A binder for this site on an O-methyltransferase domain-containing protein from Eurotiomycetidae has to cover a broad surface of aliphatic and aromatic side chains while accommodating the charged groups that lie among them. All structures and outcomes described here are computational predictions, and none has been tested experimentally.

Target sequence: MTLSPTDIAKCGGSGGFAPMAIAEAYPNLNFVVQGQEHTITEETKAAVPQHLKSRVRLEVHDLLKPQTVVADVYFFRWVFHGFAEKYAIEVLRALTPVLKKGAKVVVNDGVIPEAGSEQYRRKGLHDWIGLFKVADPRFKLLNAWKPPKSTIWFVEAEWQP

Starting minibinder, 71 residues: MSLFERFFKKRKKEKNKDGSESVVYEAKDPDDSDAIELLDLTYAIPRIVNENVKVDIFTEGNSLFLEIKKI

The predicted pose of the binder on its target:
């Protein structure tokens, strides 16, 4: 039995190599890789292997503009640490016009504040709960976790309209 | 050679007592940002889309590893 397609929007960050490798390993996954003009070039688009062109697409998109891609998962890696809270809220709100019920928003970003080290770190778990709630209370935080011996966190929210 | 295997070398494959299979991969260059991104996404995607795969990340010294357990 063939698994149903799952559409993933990889929002911001570097180029599309990791999505390409994952799409190759998992045939039911489709990716749209969104980035800035200096990242999503004709060269990076041409680098998508022919056997993946039907399932991996690269496009320029400004995360502060309304999202145009309907997906099951919106994945942000090393995006939110670069925005003041005001703009982080705008990025999340930019998704709402296209969000399907049950769609996931995943943030893969560094650093949960520790006592005495807050000058380098801006967002802990409580900050993420607050951020999603302020953006739109229909975002429900489901999980937050990190790999062992890592400062990198994953935060997963679900759209529950 | 798969795109995944450009960045990761298979270290170990074994069948667990519960019938699942585990494969351990080691990053060829643990400082390569593309390898690290691939590791992070490979770790996260099955948890989010509820695949029959469990993925763990671990380190030994300066080396980075993925353990992929297929159920």
């Amino acid at each position: 039995m063939t698994l149903s397609p799952t559409d993933i929007a990889k929002c911001g960050g570097s180029g599309g190599f990791a999505p390409m490798a994952i799409a190759e390993a998992y045939p039911n996954l489709n990716f749209v890789v969104q980035g800035q003009e200096h990242t999503i070039t004709e060269e990076t688009k041409a680098a998508v292997p022919q056997h993946l062109k039907s399932r991996v697409r690269l496009e320029v998109h400004d995360l502060l503009k309304p999202q145009t891609v309907v997906a099951d998962v919106y994945f942000f890696r090393w995006v939110f640490h670069g925005f003041a809270e005001k703009y982080a809220i705008e990025v999340l709100r930019a998704l709402t016009p296209v969000l399907k019920k049950g769609a996931k928003v995943v943030v893969n970003d560094g650093v949960i504040p520790e006592a005495g080290s807050e000058q380098y770190r801006r967002k802990g778990l409580h900050d993420w709960i607050g951020l999603f709630k302020v953006a739109d209370p229909r975002f429900k935080l489901l999980n937050a976790w990190k790999p062992p011996k890592s400062t990198i966190w994953f935060v997963e929210a679900e759209w529950q309209p | 050679m798969s795109l995944f295997e450009r960045f990761f070398k298979k270290r170990k494959k074994e069948k667990n007592k519960d019938g699942s299979e585990s494969v351990v991969y080691e990053a060829k260059d643990p400082d390569d940002s593309d390898a690290i991104e691939l590791l992070d996404l490979t770790y996260a995607i099955p948890r989010i889309v509820n695949e029959n795969v469990k993925v763990d990340i671990f380190t030994e010294g300066n080396s980075l590893f993925l353990e992929i357990k297929k159920i």

The binder's first helix lies against the target helix running from Phe17 to Glu24. Its second helix supplies most of the interface, meeting target residues that include Lys10, Ile22, Phe75, Arg77, Trp145 and Phe154. Each variant is made from, and compared with, the best design so far, called the parent sequence.

Replacing leucine 38 with isoleucine, in the second helix, gives a poorer predicted binder. Leu38 rests on target Ala18, Ala21 and Ile22, whereas isoleucine reaches only the alanines. The two side chains are isomers, so the likely problem is shape, with a branch next to the backbone suiting this position less well. The parent sequence is kept.

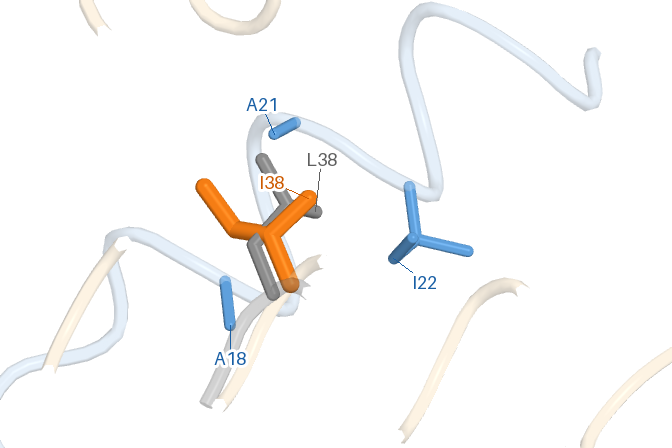
Leucine 38 to isoleucine beside target Ala18, Ala21 and Ile22, with the old side chain in gray, the new one in orange and target residues in blue. Dashes in these pictures mark polar contacts in a single prediction; the text counts only contacts that most of the models share.

The variant leucine 3 to isoleucine, in the first helix, outperforms the parent sequence in silico. The new residue keeps target Met20, Ala21 and the backbone hydrogen bond to Glu24, and trades contact with Phe17 for Pro49. Farther away, binder Ile45 gains target Ile22 and binder Glu51 gains target Tyr26, so the benefit may partly reflect a shift in how the binder sits. Ile3 is carried forward.

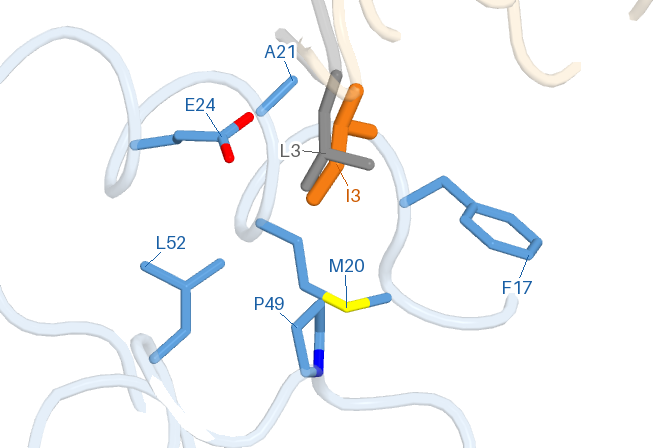
Leucine 3 to isoleucine, with target Phe17, Met20, Ala21, Glu24 and Pro49.

With arginine 6 to lysine and isoleucine 48 to phenylalanine together, predicted binding is greatly reduced. In the first helix, Arg6 lies against target Phe17, but lysine finds no stable partner. At the end of the second helix, Phe48 retains target Val73 and Val106, loses Phe75 and brings its nonpolar ring against charged Glu156. Either replacement could be responsible, and neither is kept.

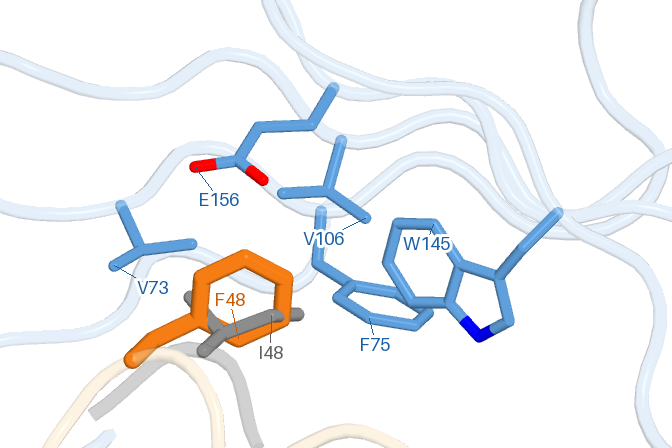
Isoleucine 48 to phenylalanine, with target Val73, Phe75, Val106 and Glu156.

Combining tyrosine 43 to isoleucine with isoleucine 48 to alanine leaves predicted binding about the same. Position 43, in the second helix, gives up its hydrogen bond to target Trp145 and its packing against Trp145 and Pro147, retaining Phe154. Ala48 keeps target Val73, loses Phe75 and Val106, and forms a backbone hydrogen bond to Lys104. That bond and new contacts from binder Asp40 and Val49 may offset the lost surface. The parent sequence stands.

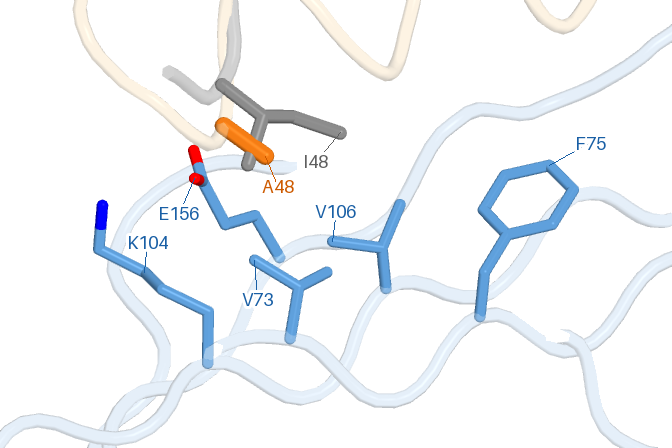
Isoleucine 48 to alanine, with target Val73, Phe75, Lys104 and Val106.

Isoleucine 48 to methionine underperforms in silico and is dropped. Methionine touches the same target residues, Val73, Phe75 and Val106, so the local contacts do not explain the result. One possibility is the cost of holding a more flexible side chain in place.

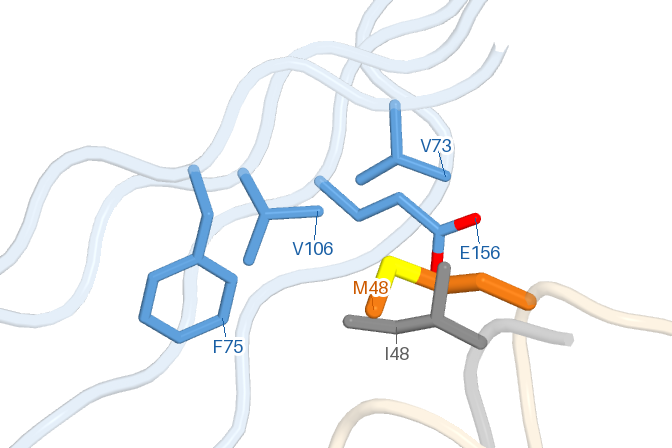
Isoleucine 48 to methionine, with target Val73, Phe75, Val106 and Glu156.

The variant carrying arginine 47 to glutamate and isoleucine 57 to phenylalanine is a far poorer predicted binder. Position 47, in the second helix, still meets target Trp145, while Phe57, in the third strand, keeps target Pro147 and adds Ser150. No lost contact accounts for this. A carboxylate may suit the electron-rich tryptophan ring less than a cation does, or the phenylalanine may be too bulky. Both are set aside.

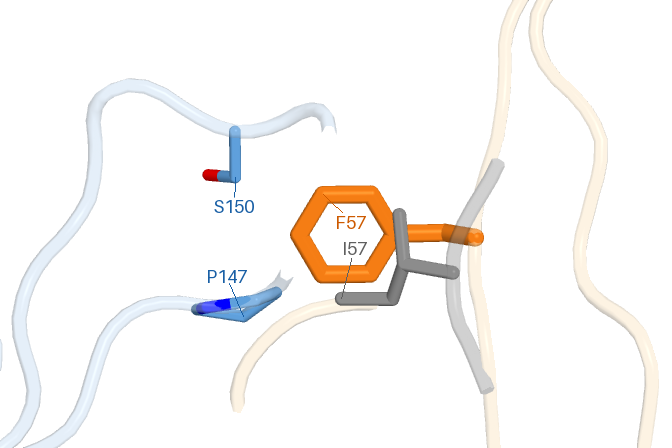
Isoleucine 57 to phenylalanine, with target Pro147 and Ser150.

Changing leucine 38 to methionine reduces predicted binding. Methionine keeps target Ala18 and Ala21 and picks up Phe17, but loses Ile22, as isoleucine did. The shared loss suggests that reaching target Ile22 matters more here than hydrophobicity alone. Leu38 stays.

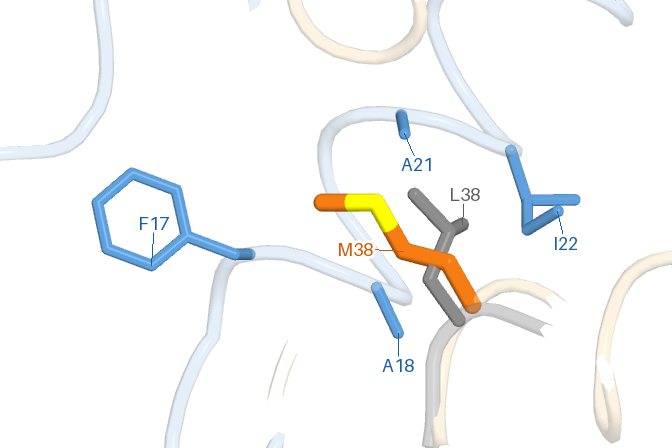
Leucine 38 to methionine, with target Phe17, Ala18, Ala21 and Ile22.

Glutamate 37 to phenylalanine, in the second helix, yields a poorer predicted binder. Glu37 forms a salt bridge with target Lys10 and a hydrogen bond to Ser14. The ring can make neither, although it packs against target Ala18, Phe75 and Arg77. Binder Asp40 also loses its salt bridge to target Arg77. Added nonpolar contact apparently fails to repay the lost charge pairing, and Glu37 is retained.

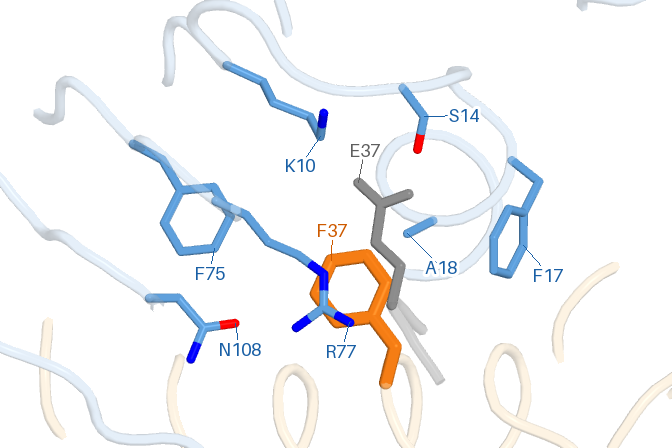
Glutamate 37 to phenylalanine, with target Lys10, Ser14, Ala18, Phe75 and Arg77.

Alanine 44 to histidine underperforms by a wide margin in silico and is discarded. The alanine methyl group, on the second helix, sits against target Phe75 and Phe154, while histidine meets Val106, Trp145 and Phe154. Binder Leu41, Ile48 and Ile57 lose target Pro19, Phe75 and Pro147, respectively, suggesting that the larger, more polar ring disturbs a closely fitted patch.

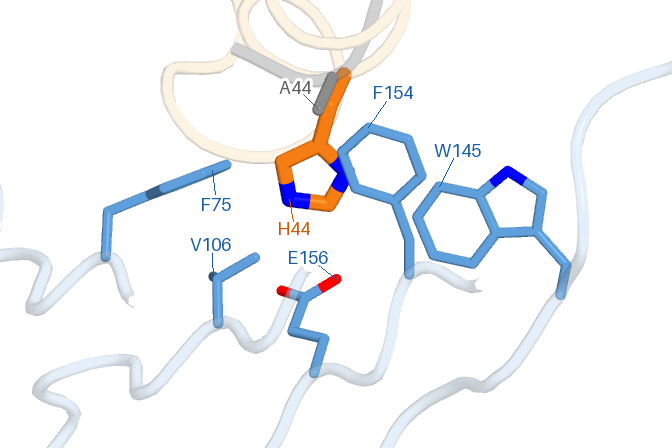
Alanine 44 to histidine, with target Phe75, Val106, Trp145 and Phe154.

Changing glutamate 51 to leucine, in the loop after the second helix, improves predicted binding. Leucine gives up a hydrogen bond to target Asn28 but stays against Tyr26. Nearby, binder Ile45, Ile48 and Val49 gain target Phe31, Lys104 and Thr6, respectively. A nonpolar side chain plausibly suits the tyrosine ring better and lets this end of the binder settle. Leu51 joins Ile3 in the parent sequence.

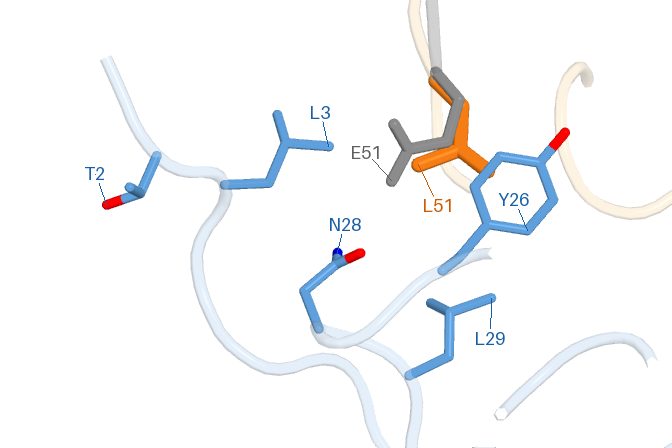
Glutamate 51 to leucine, with target Tyr26, Asn28 and Leu29.

Pairing aspartate 40 to alanine with arginine 47 to lysine sharply reduces predicted binding. In the second helix, Ala40 cannot form the salt bridge to target Arg77 and only grazes the surface, while Lys47 remains against target Trp145. Binder Leu41, Tyr43 and Ala44 also lose some packing. The missing salt bridge is a plausible cause, but its effect cannot be separated from that of the lysine. Neither replacement is adopted.

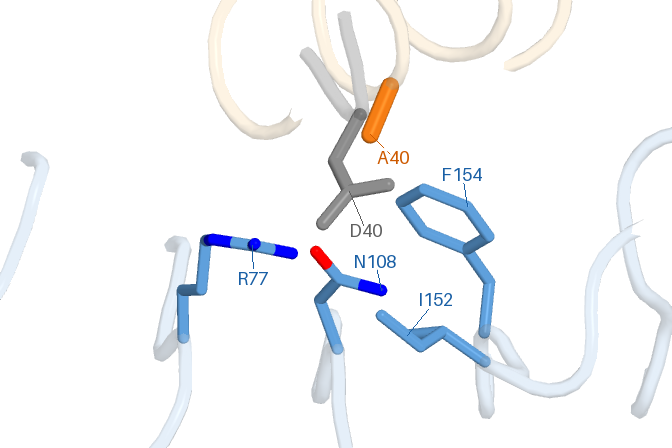
Aspartate 40 to alanine, with target Arg77, Asn108 and Phe154.

The glutamate 37 to glutamine variant underperforms in silico. Glutamine is similar in size and hydrogen bonds to target Arg77, but the links to target Lys10 and Ser14 disappear. As with phenylalanine, the salt bridge from binder Asp40 to target Arg77 also goes. This conservative replacement points to a need for the negative charge itself, and the parent sequence is kept.

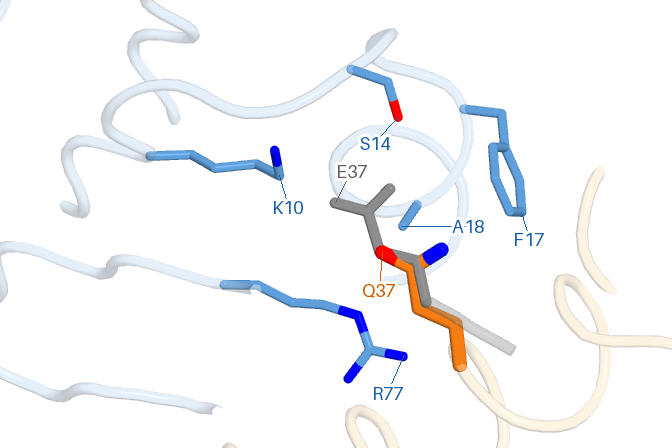
Glutamate 37 to glutamine, with target Lys10, Ser14, Ala18 and Arg77.

For leucine 41 to isoleucine, in the middle of the second helix, predicted binding is essentially unchanged. Isoleucine loses target Pro19 but preserves Lys10, Ile22 and Phe75, which may be why it is tolerated even though binder Ile45 sheds some packing. Leu41 remains.

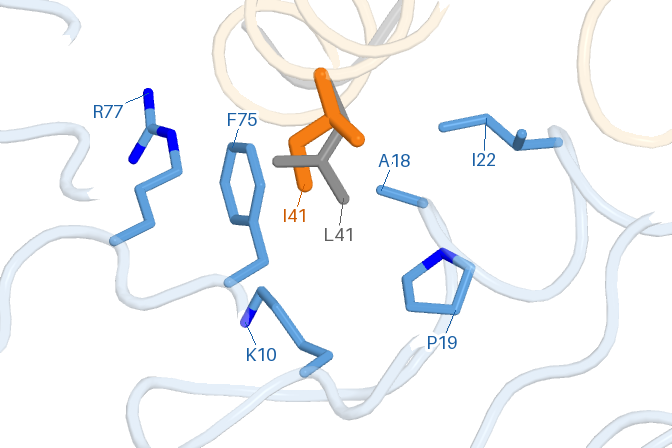
Leucine 41 to isoleucine, with target Lys10, Pro19, Ile22 and Phe75.

The loop replacement valine 49 to tyrosine performs on a par with the parent sequence in silico. Valine touches only target Thr6, whereas tyrosine also hydrogen bonds to it and extends to target Leu3, Ile8, Leu29 and Val73. Losses elsewhere may cancel this gain, since binder Tyr43 no longer packs against target Trp145, nor binder Ile45 against target Ile8. Val49 is kept.

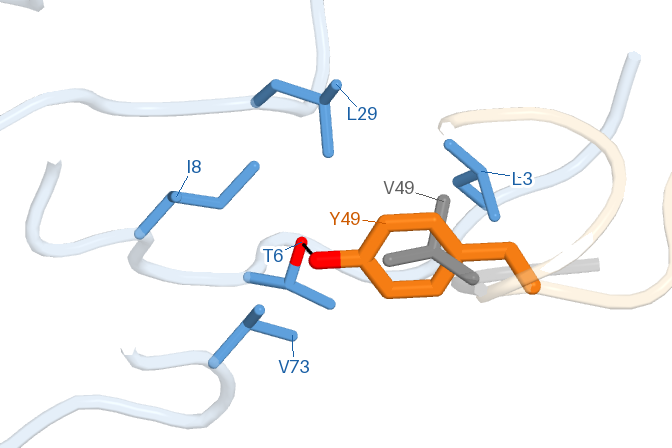
Valine 49 to tyrosine, with target Leu3, Thr6, Ile8, Leu29 and Val73.

Isoleucine 36 to aspartate makes no appreciable difference to predicted binding and is not taken up. Both side chains, early in the second helix, merely brush target Arg77. The added carboxylate forms no salt bridge, probably because it lies too far toward the rim of the interface.

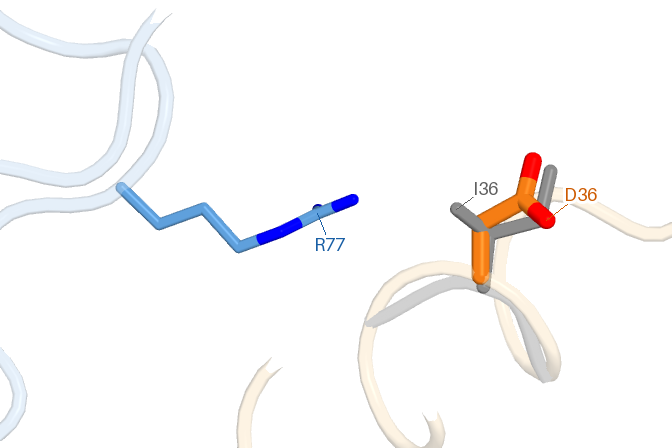
Isoleucine 36 to aspartate, with target Arg77.

Glutamate 37 to histidine gives a much poorer predicted binder. Histidine lies against target Arg77 and hydrogen bonds to it, but loses Lys10, Ser14 and Ala18. Binder Asp40 again loses its salt bridge, and binder Leu38 parts from target Ile22. A largely neutral ring appears unable to sustain the charge network, so Glu37 stays.

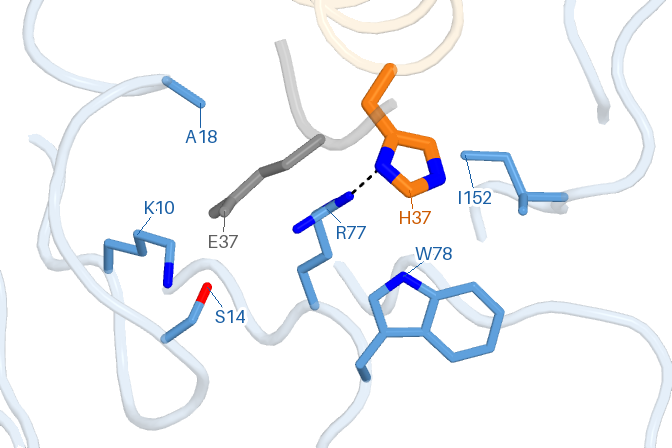
Glutamate 37 to histidine, with target Lys10, Ser14, Ala18 and Arg77.

Together, isoleucine 36 to glutamine and isoleucine 45 to leucine produce a better predicted binder. Gln36 remains only marginally in contact with target Arg77. Leu45, farther along the second helix, keeps target Ile8 and Ile22 but loses Phe31. Binder Glu37 gains packing against target Lys10, and binder Leu51 reaches target Leu29. Both new residues favor a helix more than isoleucine does, which may help, but neither can be credited alone. Both enter the parent sequence.

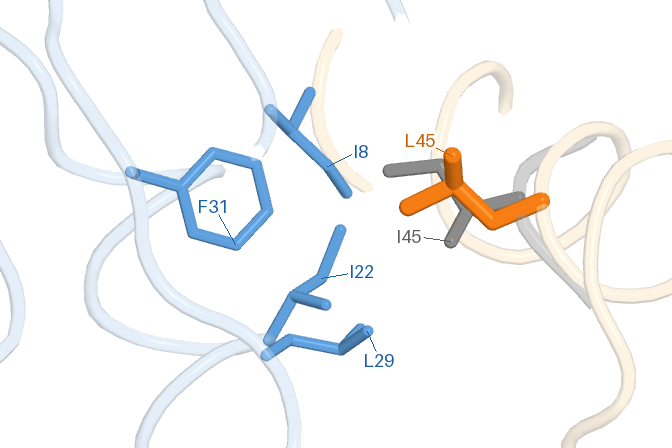
Isoleucine 45 to leucine, with target Ile8, Ile22, Leu29 and Phe31.

The combination of leucine 38 to arginine and tyrosine 43 to phenylalanine strongly underperforms in silico. Arg38 keeps only target Ala18, losing Ala21 and Ile22. Phe43 holds target Trp145 and Pro147 and exchanges Phe154 for Pro148. Placing a charge on a nonpolar patch is a likely liability, consistent with the other replacements at position 38, although Phe43 may contribute. Neither is retained.

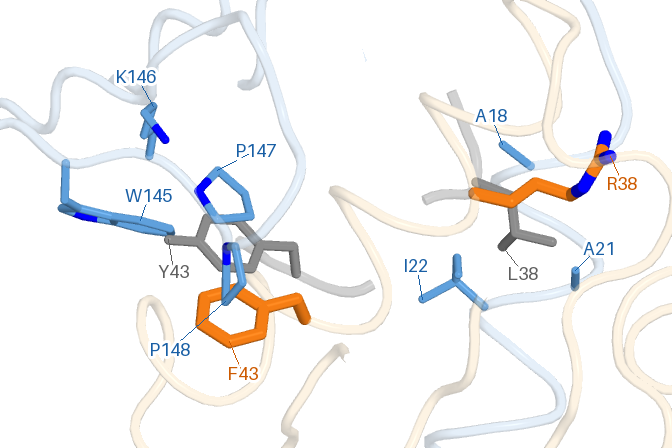
Leucine 38 to arginine and tyrosine 43 to phenylalanine, with target Ala18, Ala21, Ile22, Trp145, Pro147 and Pro148.

The best design overall carries leucine 3 to isoleucine, isoleucine 36 to glutamine, isoleucine 45 to leucine and glutamate 51 to leucine. It is a far better predicted binder than the starting design, and its interface is modelled with confidence.

Final sequence: MSIFERFFKKRKKEKNKDGSESVVYEAKDPDDSDAQELLDLTYALPRIVNLNVKVDIFTEGNSLFLEIKKI

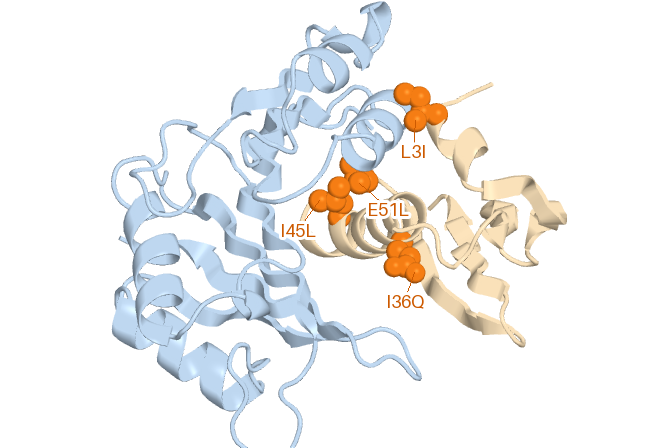
The whole final complex, with the target in pale blue, the binder in pale orange and side chains that differ from the start as orange spheres.

The predictions favor a binder helix that combines well-placed acidic groups with closely fitted nonpolar ones. Binder Glu37 and Asp40 pair with target Lys10 and Arg77, with the more direct evidence supporting Glu37. Position 38 does best with leucine, which reaches target Ile22, and position 44 with a small side chain against target Phe75 and Phe154. Position 41 accepts leucine or isoleucine, while binder Leu45 and Ile48 extend the aliphatic face. Around this core, the predictions favor isoleucine at position 3 against the target helix and leucine at position 51 against target Tyr26. Binder Arg6 covers target Phe17, and binder Tyr43, Arg47 and Ile57 cover the region of target Trp145 and Pro147, though no variant isolates their individual preferences.

The changes to avoid are removing the charge at position 37, giving up leucine at 38, adding bulk at 44 and placing methionine at 48. Phenylalanine at 48 and alanine at 40 are also suspect, but appear only in paired replacements. An extra acid at peripheral position 36 or a wider footprint at position 49 brings no predicted gain, which suggests that this target rewards matched shape and charge more than added contact.